Target: the AraC effector-binding domain-containing protein from Eubacteriales.

Target sequence: MILKFYICATAETIFPAPVLSMGRTGKYGAENYRLMEAFQLWLNENGLFDQDTVIYGIPMGAPDKTEPARCRYEVCTPLPGYQVSARGSIQCWTPPGGSFLIFQIPHTAGAVQTAWSLCFSELERLEYPLDKSRPVMERYKKRMVDRHRCELCVPVQSPPRHRAGRI

Starting nanobody, numbered sequentially along its chain: ELQLVESGGGLVQAGGSLTVSCAASGDFGRLISMGWSRQAPGKERELVAEIIYYRYKQYADTVKGRFTISRDNAKNTLYLQMNSLKPEDTAMYYCAADTVDGRFGVKRHWGQGTQVTVSG

Backbone model:
Amino acid sequence: MILKFYICATAETIFPAPVLSMGRTGKYGAENYRLMEAFQLWLNENGLFDQDTVIYGIPMGAPDKTEPARCRYEVCTPLPGYQVSARGSIQCWTPPGGSFLIFQIPHTAGAVQTAWSLCFSELERLEYPLDKSRPVMERYKKRMVDRHRCELCVPVQSPPRHRAGRI
Amino acid sequence: ELQLVESGGGLVQAGGSLTVSCAASGDFGRLISMGWSRQAPGKERELVAEIIYYRYKQYADTVKGRFTISRDNAKNTLYLQMNSLKPEDTAMYYCAADTVDGRFGVKRHWGQGTQVTVSG
């Protein structure tokens, strides 16, 4: 029995909703953390950062070790309403929704990296076909991050109907 | 513009081995996956093997244990090593690459294919 990389896994439908986002192009690593910090600061300065805040981190396509300068990473949060306009480095758009398998993991760089490395084989083991048309997303709910947890949201096609119980 | 050119197909006896290659040139953009599909006469094209996010390899059940997919990043070349070939493996083998199109769209690029014929 292989030790699981996650605390729990659940199926969830994430509905499309407009987001505010901030992105960058370049090598993954420390600059992505600076992007997240800048985004959180902007949200806080605009009254948009509280205990119910959810931030997604989205690597756009596979990491490409031969072309690190072409990597794109975006951080985004669902809009709380109609009150905030996109300006400057902040954009507004609507990510696709759909079915996901959500892996709850420790909020550490190592756990996130391990989840990325292992989540696809775990989907196969659990009989959840990957949906390549939608991005894998890191999800940071403020309430979960305060408890040292975060999530990897892996897009799936519809799960088999005959599976029951918890994943 | 991304171009995919397959090579290495041919006639092989049942039980034999063959390697097909896919040379990729041009702008990859942000790559999601590369893989091989095959199409026998009168049948639908089917996935044979793919590499998703550079690391995860996936195989059709009919080829597991016999076929191995690999990629040489330095040469931008995708390989499919086919062992223990059977007559039912006879097909045109196509290379495909999926890239990000726009923010979250997917664009699939196909090669022209290389014929593999397994005689029994």
């Amino acid at each position: 029995m292989i030790l699981k990389f996650y605390i729990c896994a659940t199926a969830e439908t994430i509905f499309p909703a407009p987001v505010l986002s901030m992105g960058r192009t370049g090598k993954y690593g420390a600059e992505n953390y600076r992007l997240m910090e800048a985004f959180q600061l902007w949200l806080n300065e605009n009254g948009l950062f509280d205990q119910d805040t959810v931030i997604y981190g989205i690597p756009m396509g596979a990491p490409d070790k031969t072309e690190p300068a072409r990597c794109r990473y975006e951080v985004c949060t669902p809009l709380p309403g109609y009150q905030v306009s996109a300006r400057g480095s902040i954009q507004c758009w609507t990510p696709p929704g759909g079915s996901f398998l959500i892996f709850q993991i420790p909020h550490t760089a190592g756990a996130v990296q391990t989840a990325w490395s292992l989540c696809f084989s775990e989907l196969e083991r659990l009989e959840y076909p990957l949906d390549k048309s939608r991005p894998v997303m890191e999800r940071y709910k403020k309430r979960m991050v305060d408890r040292h947890r975060c999530e990897l949201c892996v897009p799936v096609q519809s799960p088999p109907r005959h599976r029951a119980g918890r994943i | 513009e991304l171009q995919l050119v397959e090579s290495g197909g041919g006639l092989v006896q049942a039980g034999g081995s063959l390697t097909v290659s896919c040379a990729a040139s041009g702008d990859f953009g942000r790559l999601i996956s590369m893989g091989w599909s095959r199409q026998a006469p009168g049948k639908e094209r089917e996935l044979v093997a793919e590499i998703i996010y550079y690391r995860y390899k996936q195989y059709a059940d009919t080829v597991k244990g016999r076929f191995t997919i690999s990629r040489d990043n330095a040469k931008n070349t995708l390989y499919l090593q086919m062992n223990s070939l059977k007559p039912e493996d006879t097909a045109m083998y196509y290379c495909a690459a999926d890239t990000v199109d726009g923010r979250f769209g997917v664009k699939r690029h196909w090669g022209q294919g290389t014929q593999v014929t397994v005689s029994g």

All structures here are modeled, and each effect on binding is a prediction drawn from them, not a measurement.

## Design 1: G29A and Y53R

Combining G29A in CDR1 with Y53R in CDR2 gives a design that ranks lower than the starting nanobody, which serves as the reference. Before the change, binder Y53 lies against target G61, A62 and F120, while binder G29 only grazes target R70. The mutant cannot be placed reliably on the target, so its contacts are unknown.

Arginine may be a poor substitute for an aromatic ring on an uncharged patch, and alanine may restrict a backbone shape that glycine allows. Either mutation could be responsible, and neither is kept.

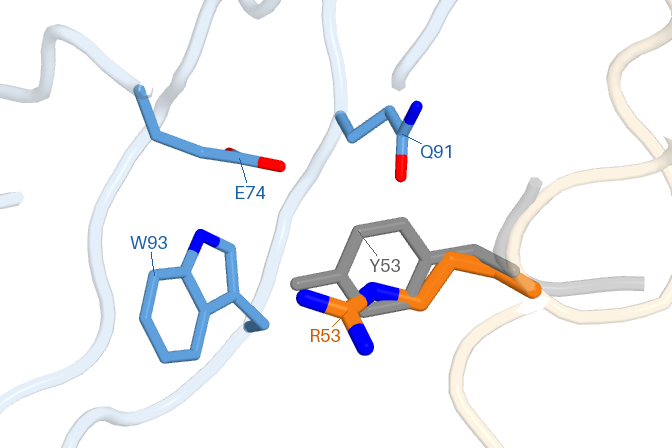
Y53R is shown near target E74, Q91 and W93 with the old binder laid onto the new pose, the old side chain in gray, the new one in orange and target residues in blue. Each close-up shows one of several predicted models, with close polar atoms joined by dashes; the text goes by what most predictions agree on, which may be fewer bonds.

## Design 2: I52Y

The CDR2 mutation I52Y is predicted to be harmful. In the reference, binder I52 fits against target L130 and K132, where a compact hydrocarbon side chain suits both the leucine and the nonpolar stem of the lysine. With tyrosine, the model finds no dependable binding arrangement. A longer, rigid ring with a polar tip may not fit this space, although no contacts are available to confirm that. The binder keeps I52.

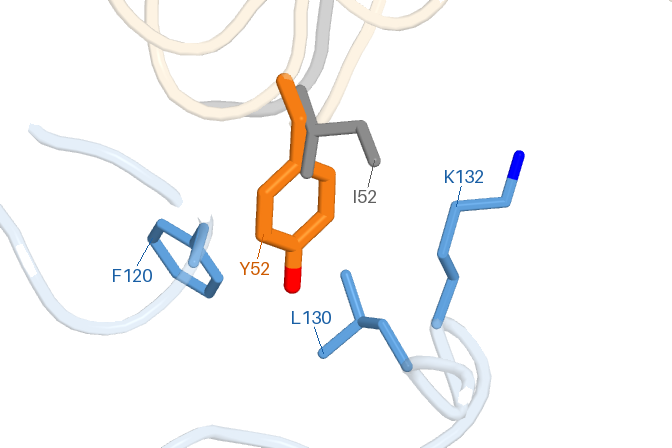
I52Y is shown with target F120, L130 and K132.

## Design 3: V100R

With V100R in CDR3, the design ranks far higher and becomes the reference. The short valine only brushes target M60 and G61. Arginine rests against target M60 and P135 and donates hydrogen bonds to the backbone of target K132 and S133. Its advantage probably comes from combining reach with a tip that suits backbone carbonyls, which lets a positive side chain find partners even beside a lysine.

The nanobody also shifts on the target. Binder D27, R55 and R103 gain packing against target R70, S117 and E74, respectively. Binder Y53 leaves target G61, and framework residue K64 of the binder loses its salt bridge to target E124. Some of the gain may therefore come from the adjusted pose.

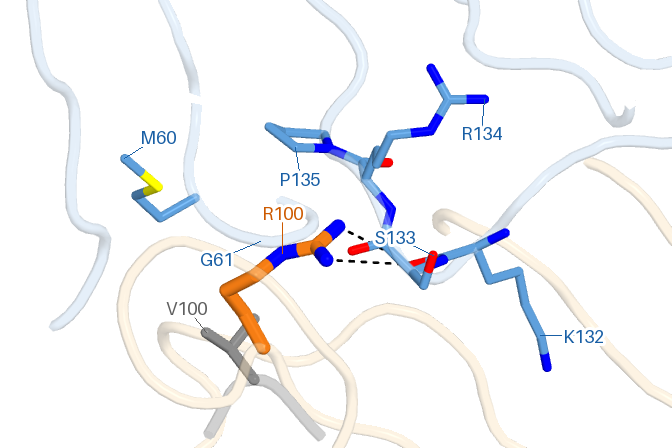
V100R is shown with target M60, G61 and the stretch from K132 to P135.

## Design 4: R55I

R55I in CDR2 is predicted to be helpful, and it is carried forward alongside V100R. Both the old arginine and the new isoleucine lie against S117 on a target helix. Elsewhere, binder Y53 regains target G61, and N73 in the binder framework meets target K65.

Since the partner at position 55 is unchanged, the local contacts do not explain the gain by themselves. One plausible reading is that isoleucine covers the helix surface without the cost of immobilizing a flexible, charged side chain.

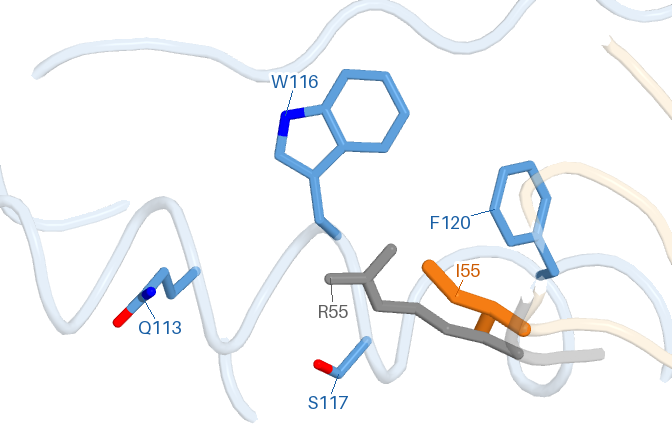
R55I is shown beside target Q113, W116, S117 and F120.

## Design 5: G29F

Introducing G29F into CDR1 makes a poorer predicted binder. Binder G29 sits at the edge of contact with target G61, A62, D64 and the stretch from R70 to R72. Phenylalanine settles against target R70, and binder Y54 picks up target K65. In exchange, binder D27, F28 and N76 lose their packing with target R70, D64 and T66, respectively.

The ring seems to win its own contact by displacing its neighbors, which suggests that this loop benefits from a close approach to the target. Glycine stays.

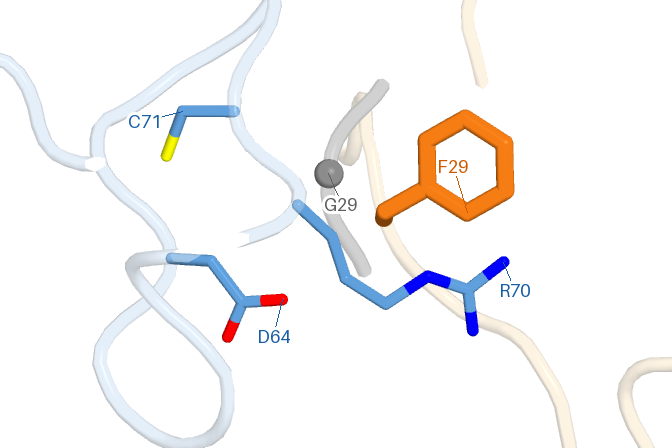
G29F is shown with target D64, R70 and C71.

## Design 6: E50D

E50D in CDR2 is predicted to be harmless, ranking about level with the reference. Binder E50 forms a salt bridge with target K132, and aspartate preserves it despite being one methylene shorter. The flexible lysine can presumably adjust to either acid, so the exact length appears to matter little. With no clear gain, the reference retains E50.

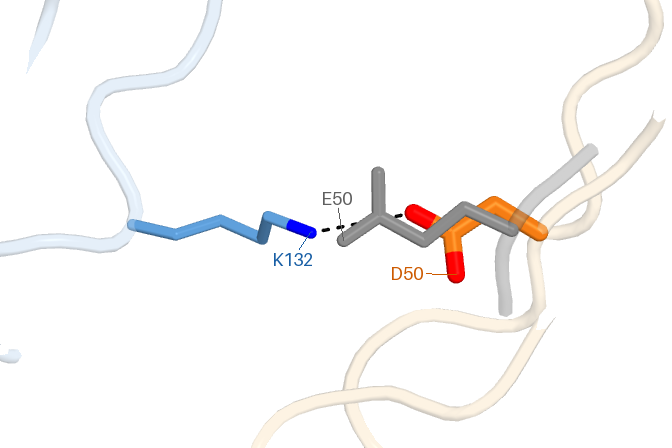
E50D is shown next to target K132.

## Design 7: Y56M and V106E

Together, Y56M in CDR2 and V106E in CDR3 are predicted to be severely damaging. Binder Y56 normally spreads over target F120, S121 and E124 and hydrogen bonds to that glutamate, while binder V106 leans on target S133. The mutant has no trustworthy pose.

Methionine lacks both the flat ring and the hydroxyl of tyrosine, and glutamate puts a charge where a small hydrophobic group sits against the target. Both are plausible costs, but this pair cannot separate them. Both mutations are dropped.

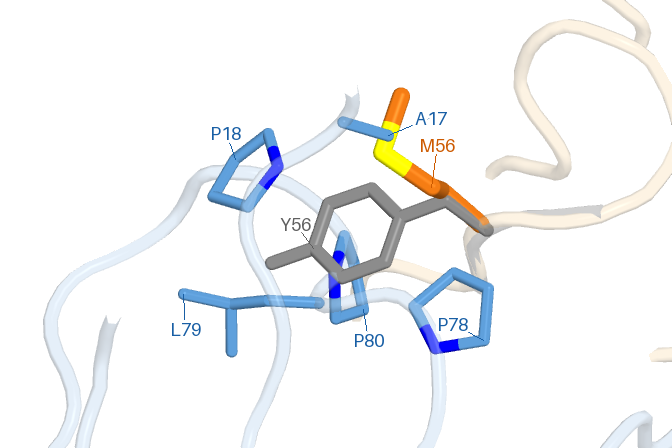
Y56M is shown with target A17, P18, P78, L79 and P80, with the old binder superimposed on the new pose.

## Design 8: E50G and D98W

The design carrying E50G in CDR2 and D98W in CDR3 ranks far lower. In the reference, binder E50 and D98 each form a salt bridge with target K132. After both acids are replaced, the model cannot settle on a credible complex.

Leaving the lysine without its countercharges is a likely cause. The bulk of tryptophan or a gap left by glycine could also contribute, and the share of each mutation is unresolved. The reference is unchanged.

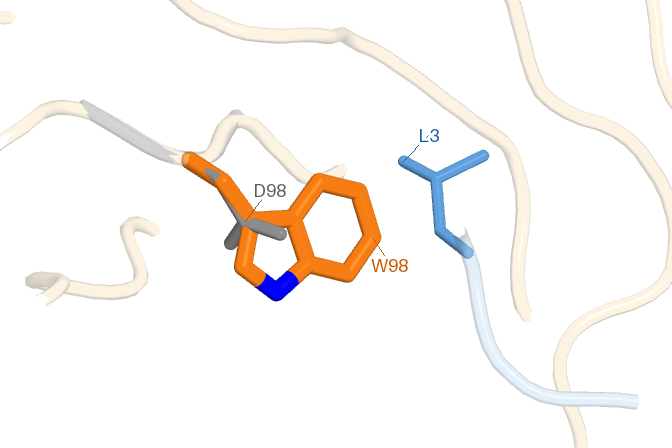
D98W is shown near target L3, with the old binder overlaid on the new pose.

## Design 9: R30M and Q58K

Pairing R30M in CDR1 with Q58K in CDR2 is predicted to be advantageous, and both enter the reference. Binder R30 lies against target R72, bringing like charges close together. Methionine keeps that packing without the repulsion and also reaches target M60 and R70. Binder Q58 has no consistent partner, whereas lysine rests against target E124. Those charges are complementary, although no salt bridge is modeled.

Binder F28, I52 and I55 also gain packing with target R70, F120 and W116, respectively. Packing is lost between binder D27 and target R70, binder F28 and target D64, and binder N73 and target K65. Each mutation plausibly improves the charge match, but neither is tested alone, so the credit belongs to the pair.

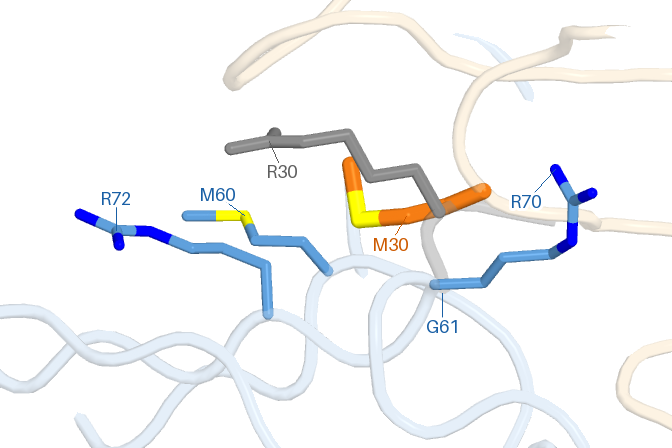
R30M is shown with target M60, G61, R70 and R72.

## Design 10: F104M

F104M in CDR3 is predicted to be tolerated, with essentially no change in rank. The ring of binder F104 sits against target W93 and P96, while methionine makes no lasting contact. Around it, binder G29 gains a backbone hydrogen bond to target R70, and binder R103 a hydrogen bond to target S21. Binder R100 gains packing with target M60 but gives up its bonds to the backbone of target K132 and R134, and binder D98 loses packing with target K132.

These exchanges may roughly cancel, so the even result does not show that the ring is idle. F104 is retained.

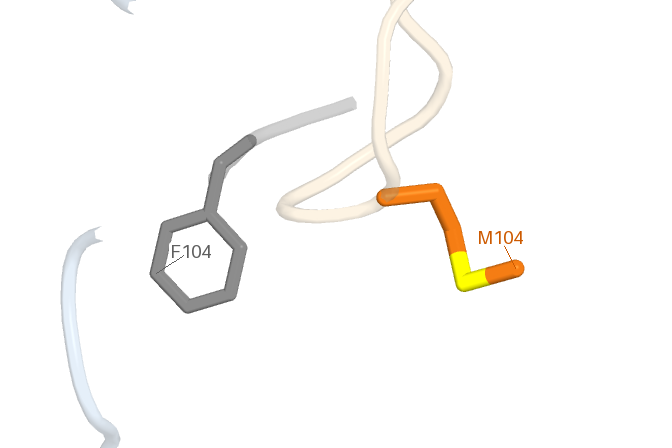
F104M is shown with the old binder laid onto the new pose and no target residue close enough to draw.

## Design 11: Y56V

The CDR2 variant Y56V is inferior by the score and is set aside. Valine still touches target F120, but it loses the tyrosine's packing with target S121 and E124, along with the hydrogen bond to E124. Hydrophobic character alone thus appears insufficient here. Tyrosine probably suits this helix because it spans the surface and offers a polar group to the acid, though the effects of size and hydrogen bonding are not separated.

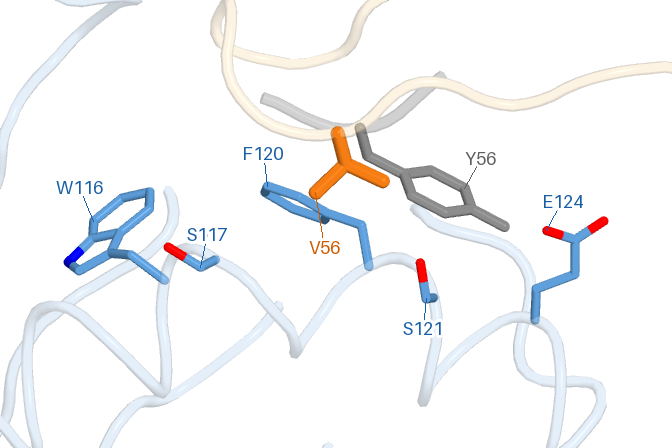
Y56V is shown against target W116, S117, F120, S121 and E124.

## Design 12: F28H

With F28H in CDR1, the design ranks about the same as the reference. Histidine preserves both the backbone hydrogen bond and the packing that binder F28 makes with target R70, and adds a hydrogen bond to the same arginine. Binder M30 trades target R70 for C71, and binder framework residues R71 and N73 gain contacts with target T66 and K65. Meanwhile, binder I52 and I55 lose target L130 and W116, respectively.

The added hydrogen bond brings no net benefit, perhaps because it competes with water or is offset by the lost packing. The reference keeps F28.

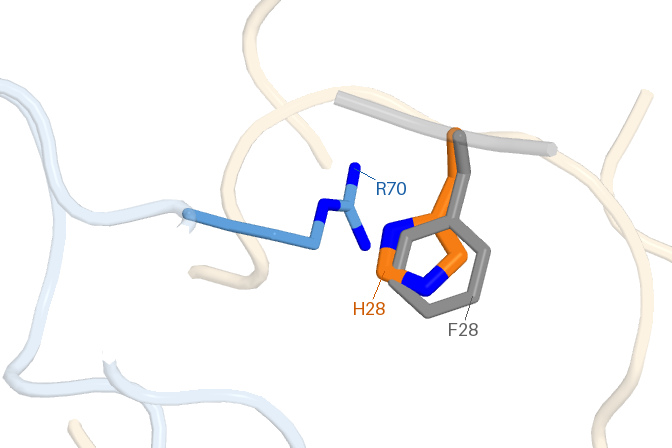
F28H is shown beside target R70.

## Design 13: D98W

On its own, D98W in CDR3 ranks lower and is not adopted. Tryptophan still lies against target K132 but cannot replace the aspartate's salt bridge. Binder S33 also loses its hydrogen bond to that lysine, and binder M30 loses target R70. The like-charge contact between binder R108 and target K132 disappears, evidently without making up the difference.

This suggests that target K132 needs polar partners as well as cover. The penalty is milder than in design 8, consistent with binder E50 still supplying a countercharge, although the two designs start from different references.

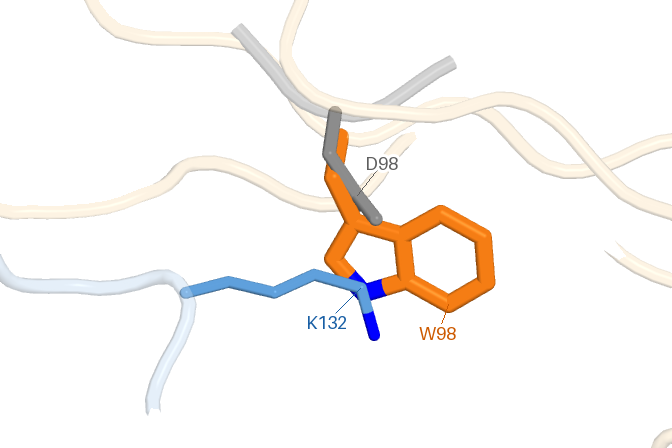
D98W is shown with target K132.

## Design 14: I55M and R100P

I55M in CDR2 combined with R100P in CDR3 yields a far poorer predicted binder. Binder I55 sits against target W116 and S117, whereas methionine only skims them and target A62. In this reference, binder R100 hydrogen bonds to the backbone of target M60, K132 and R134 and rests on target P135. Proline holds none of these contacts. In CDR1, binder F28 loses packing with target R70, and binder M30 with target R70 and R72, while binder D27 gains a salt bridge to target R70.

Proline has no hydrogen bond donor and constrains the loop, which makes it a natural suspect, but a contribution from I55M cannot be excluded. Neither is carried forward.

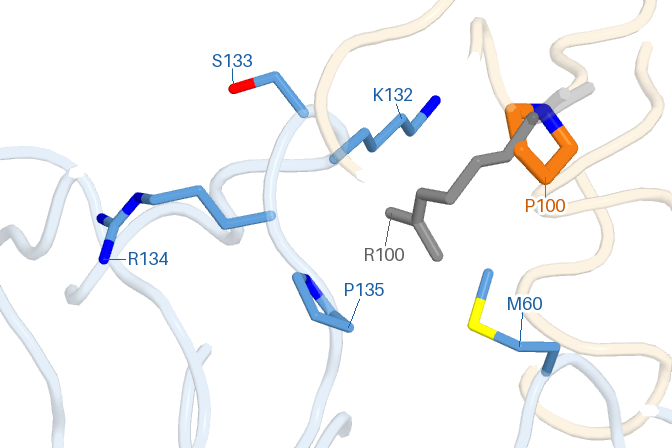
R100P is shown with target M60, K132, S133, R134 and P135.

## Design 15: F104S

The CDR3 mutation F104S is predicted to be very harmful, so phenylalanine stays. Serine gives up the packing with target W93 and P96 and finds no stable partner. The losses spread to the other loops, as binder M30, I52 and Y54 part from target R72, F120 and A62, respectively.

Methionine also lacks the ring's contacts yet is tolerated, so their loss alone cannot explain this result. A large hydrophobic side chain at position 104 may help hold CDR3 in shape, a role that small, polar serine would fill poorly.

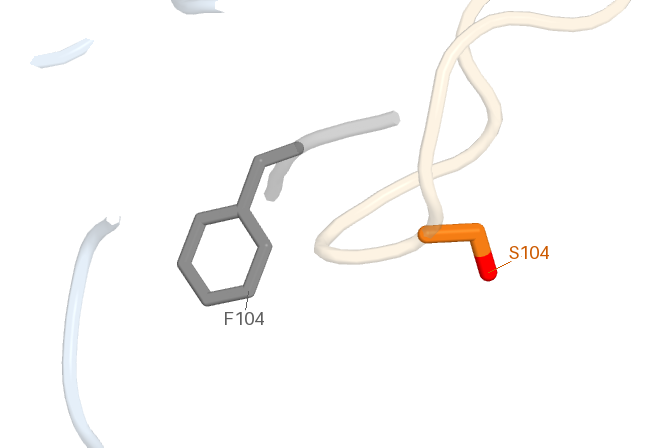
F104S is shown with the old binder superimposed on the new pose and no target residue within drawing distance.

## Design 16: F28Y and Y56D

F28Y in CDR1 and Y56D in CDR2 together rank far lower, and both are discarded. In the reference, binder F28 engages target R70 through packing and a backbone hydrogen bond, while binder Y56 covers target F120, S121 and E124 and bonds to the glutamate. The mutant's placement is too uncertain to read.

F28Y adds only a hydroxyl, whereas Y56D removes the ring and would put a negative charge near target E124. Harm from Y56D would agree with the Y56V result, but neither mutation is isolated here.

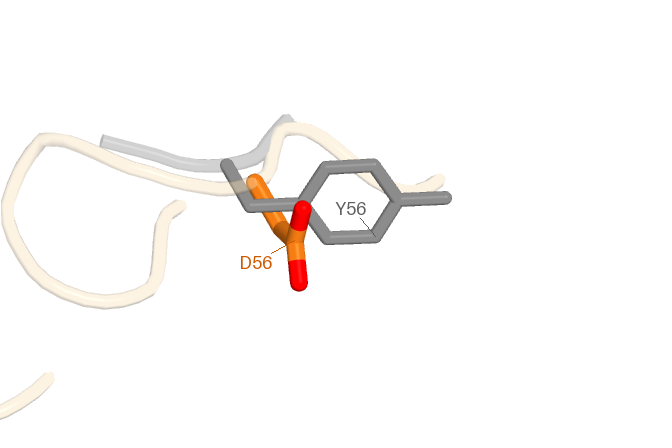
Y56D is shown with the old binder overlaid on the new pose and no target residue near enough to include.

## The highest-ranked design

Design 9 is the best of the series. It carries R30M, R55I, Q58K and V100R and is a far better predicted binder than the starting nanobody, with a confidently modeled interface.

Its sequence: ELQLVESGGGLVQAGGSLTVSCAASGDFGMLISMGWSRQAPGKERELVAEIIYYIYKKYADTVKGRFTISRDNAKNTLYLQMNSLKPEDTAMYYCAADTRDGRFGVKRHWGQGTQVTVSG

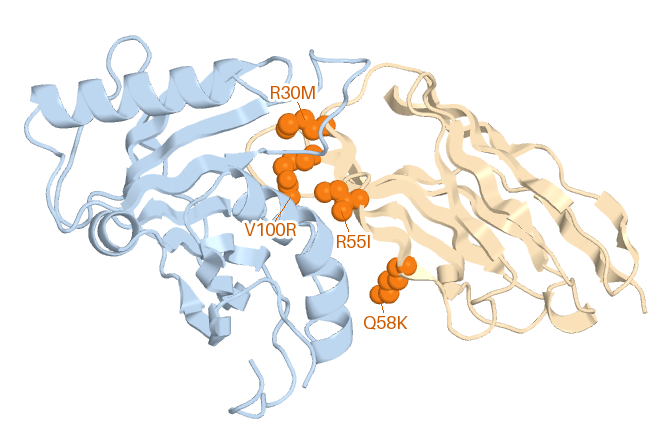
The whole final complex is shown with the target in pale blue, the binder in pale orange and the side chains that differ from the start as orange spheres.

## What this target wants from a binder

The predictions favor a binder that surrounds target K132 with polar partners and engages the backbone of its loop. Binder E50 and D98 supply the negative charge, with aspartate also tolerated at 50, and binder S33 adds a hydrogen bond. Arginine at binder position 100 reaches the target backbone and gives the only large gain in the series. At nearby binder position 52, isoleucine is preferred to tyrosine.

Along the target helix from W116 to E124, the models favor tyrosine at binder position 56 and isoleucine over arginine at 55. Binder K58 beside target E124 and uncharged binder M30 beside target R70 and R72 are favored as a pair. In CDR1, position 28 accepts phenylalanine or histidine, and glycine is preferred to phenylalanine at 29. Binder position 104 appears to need a large hydrophobic side chain, either phenylalanine or methionine. Binder Y53 and Y54 cover target G61 to P63, and binder R103 pairs with target E74, although no single mutation tests these positions.

The predictions argue against removing the acids around target K132, adding aromatic bulk at binder positions 29, 52 or 98, and placing small side chains at 56 or 104. Arginine at binder position 30 or 53, aspartate at 56, proline at 100 and glutamate at 106 also warrant caution, though the evidence for each comes only from paired mutations.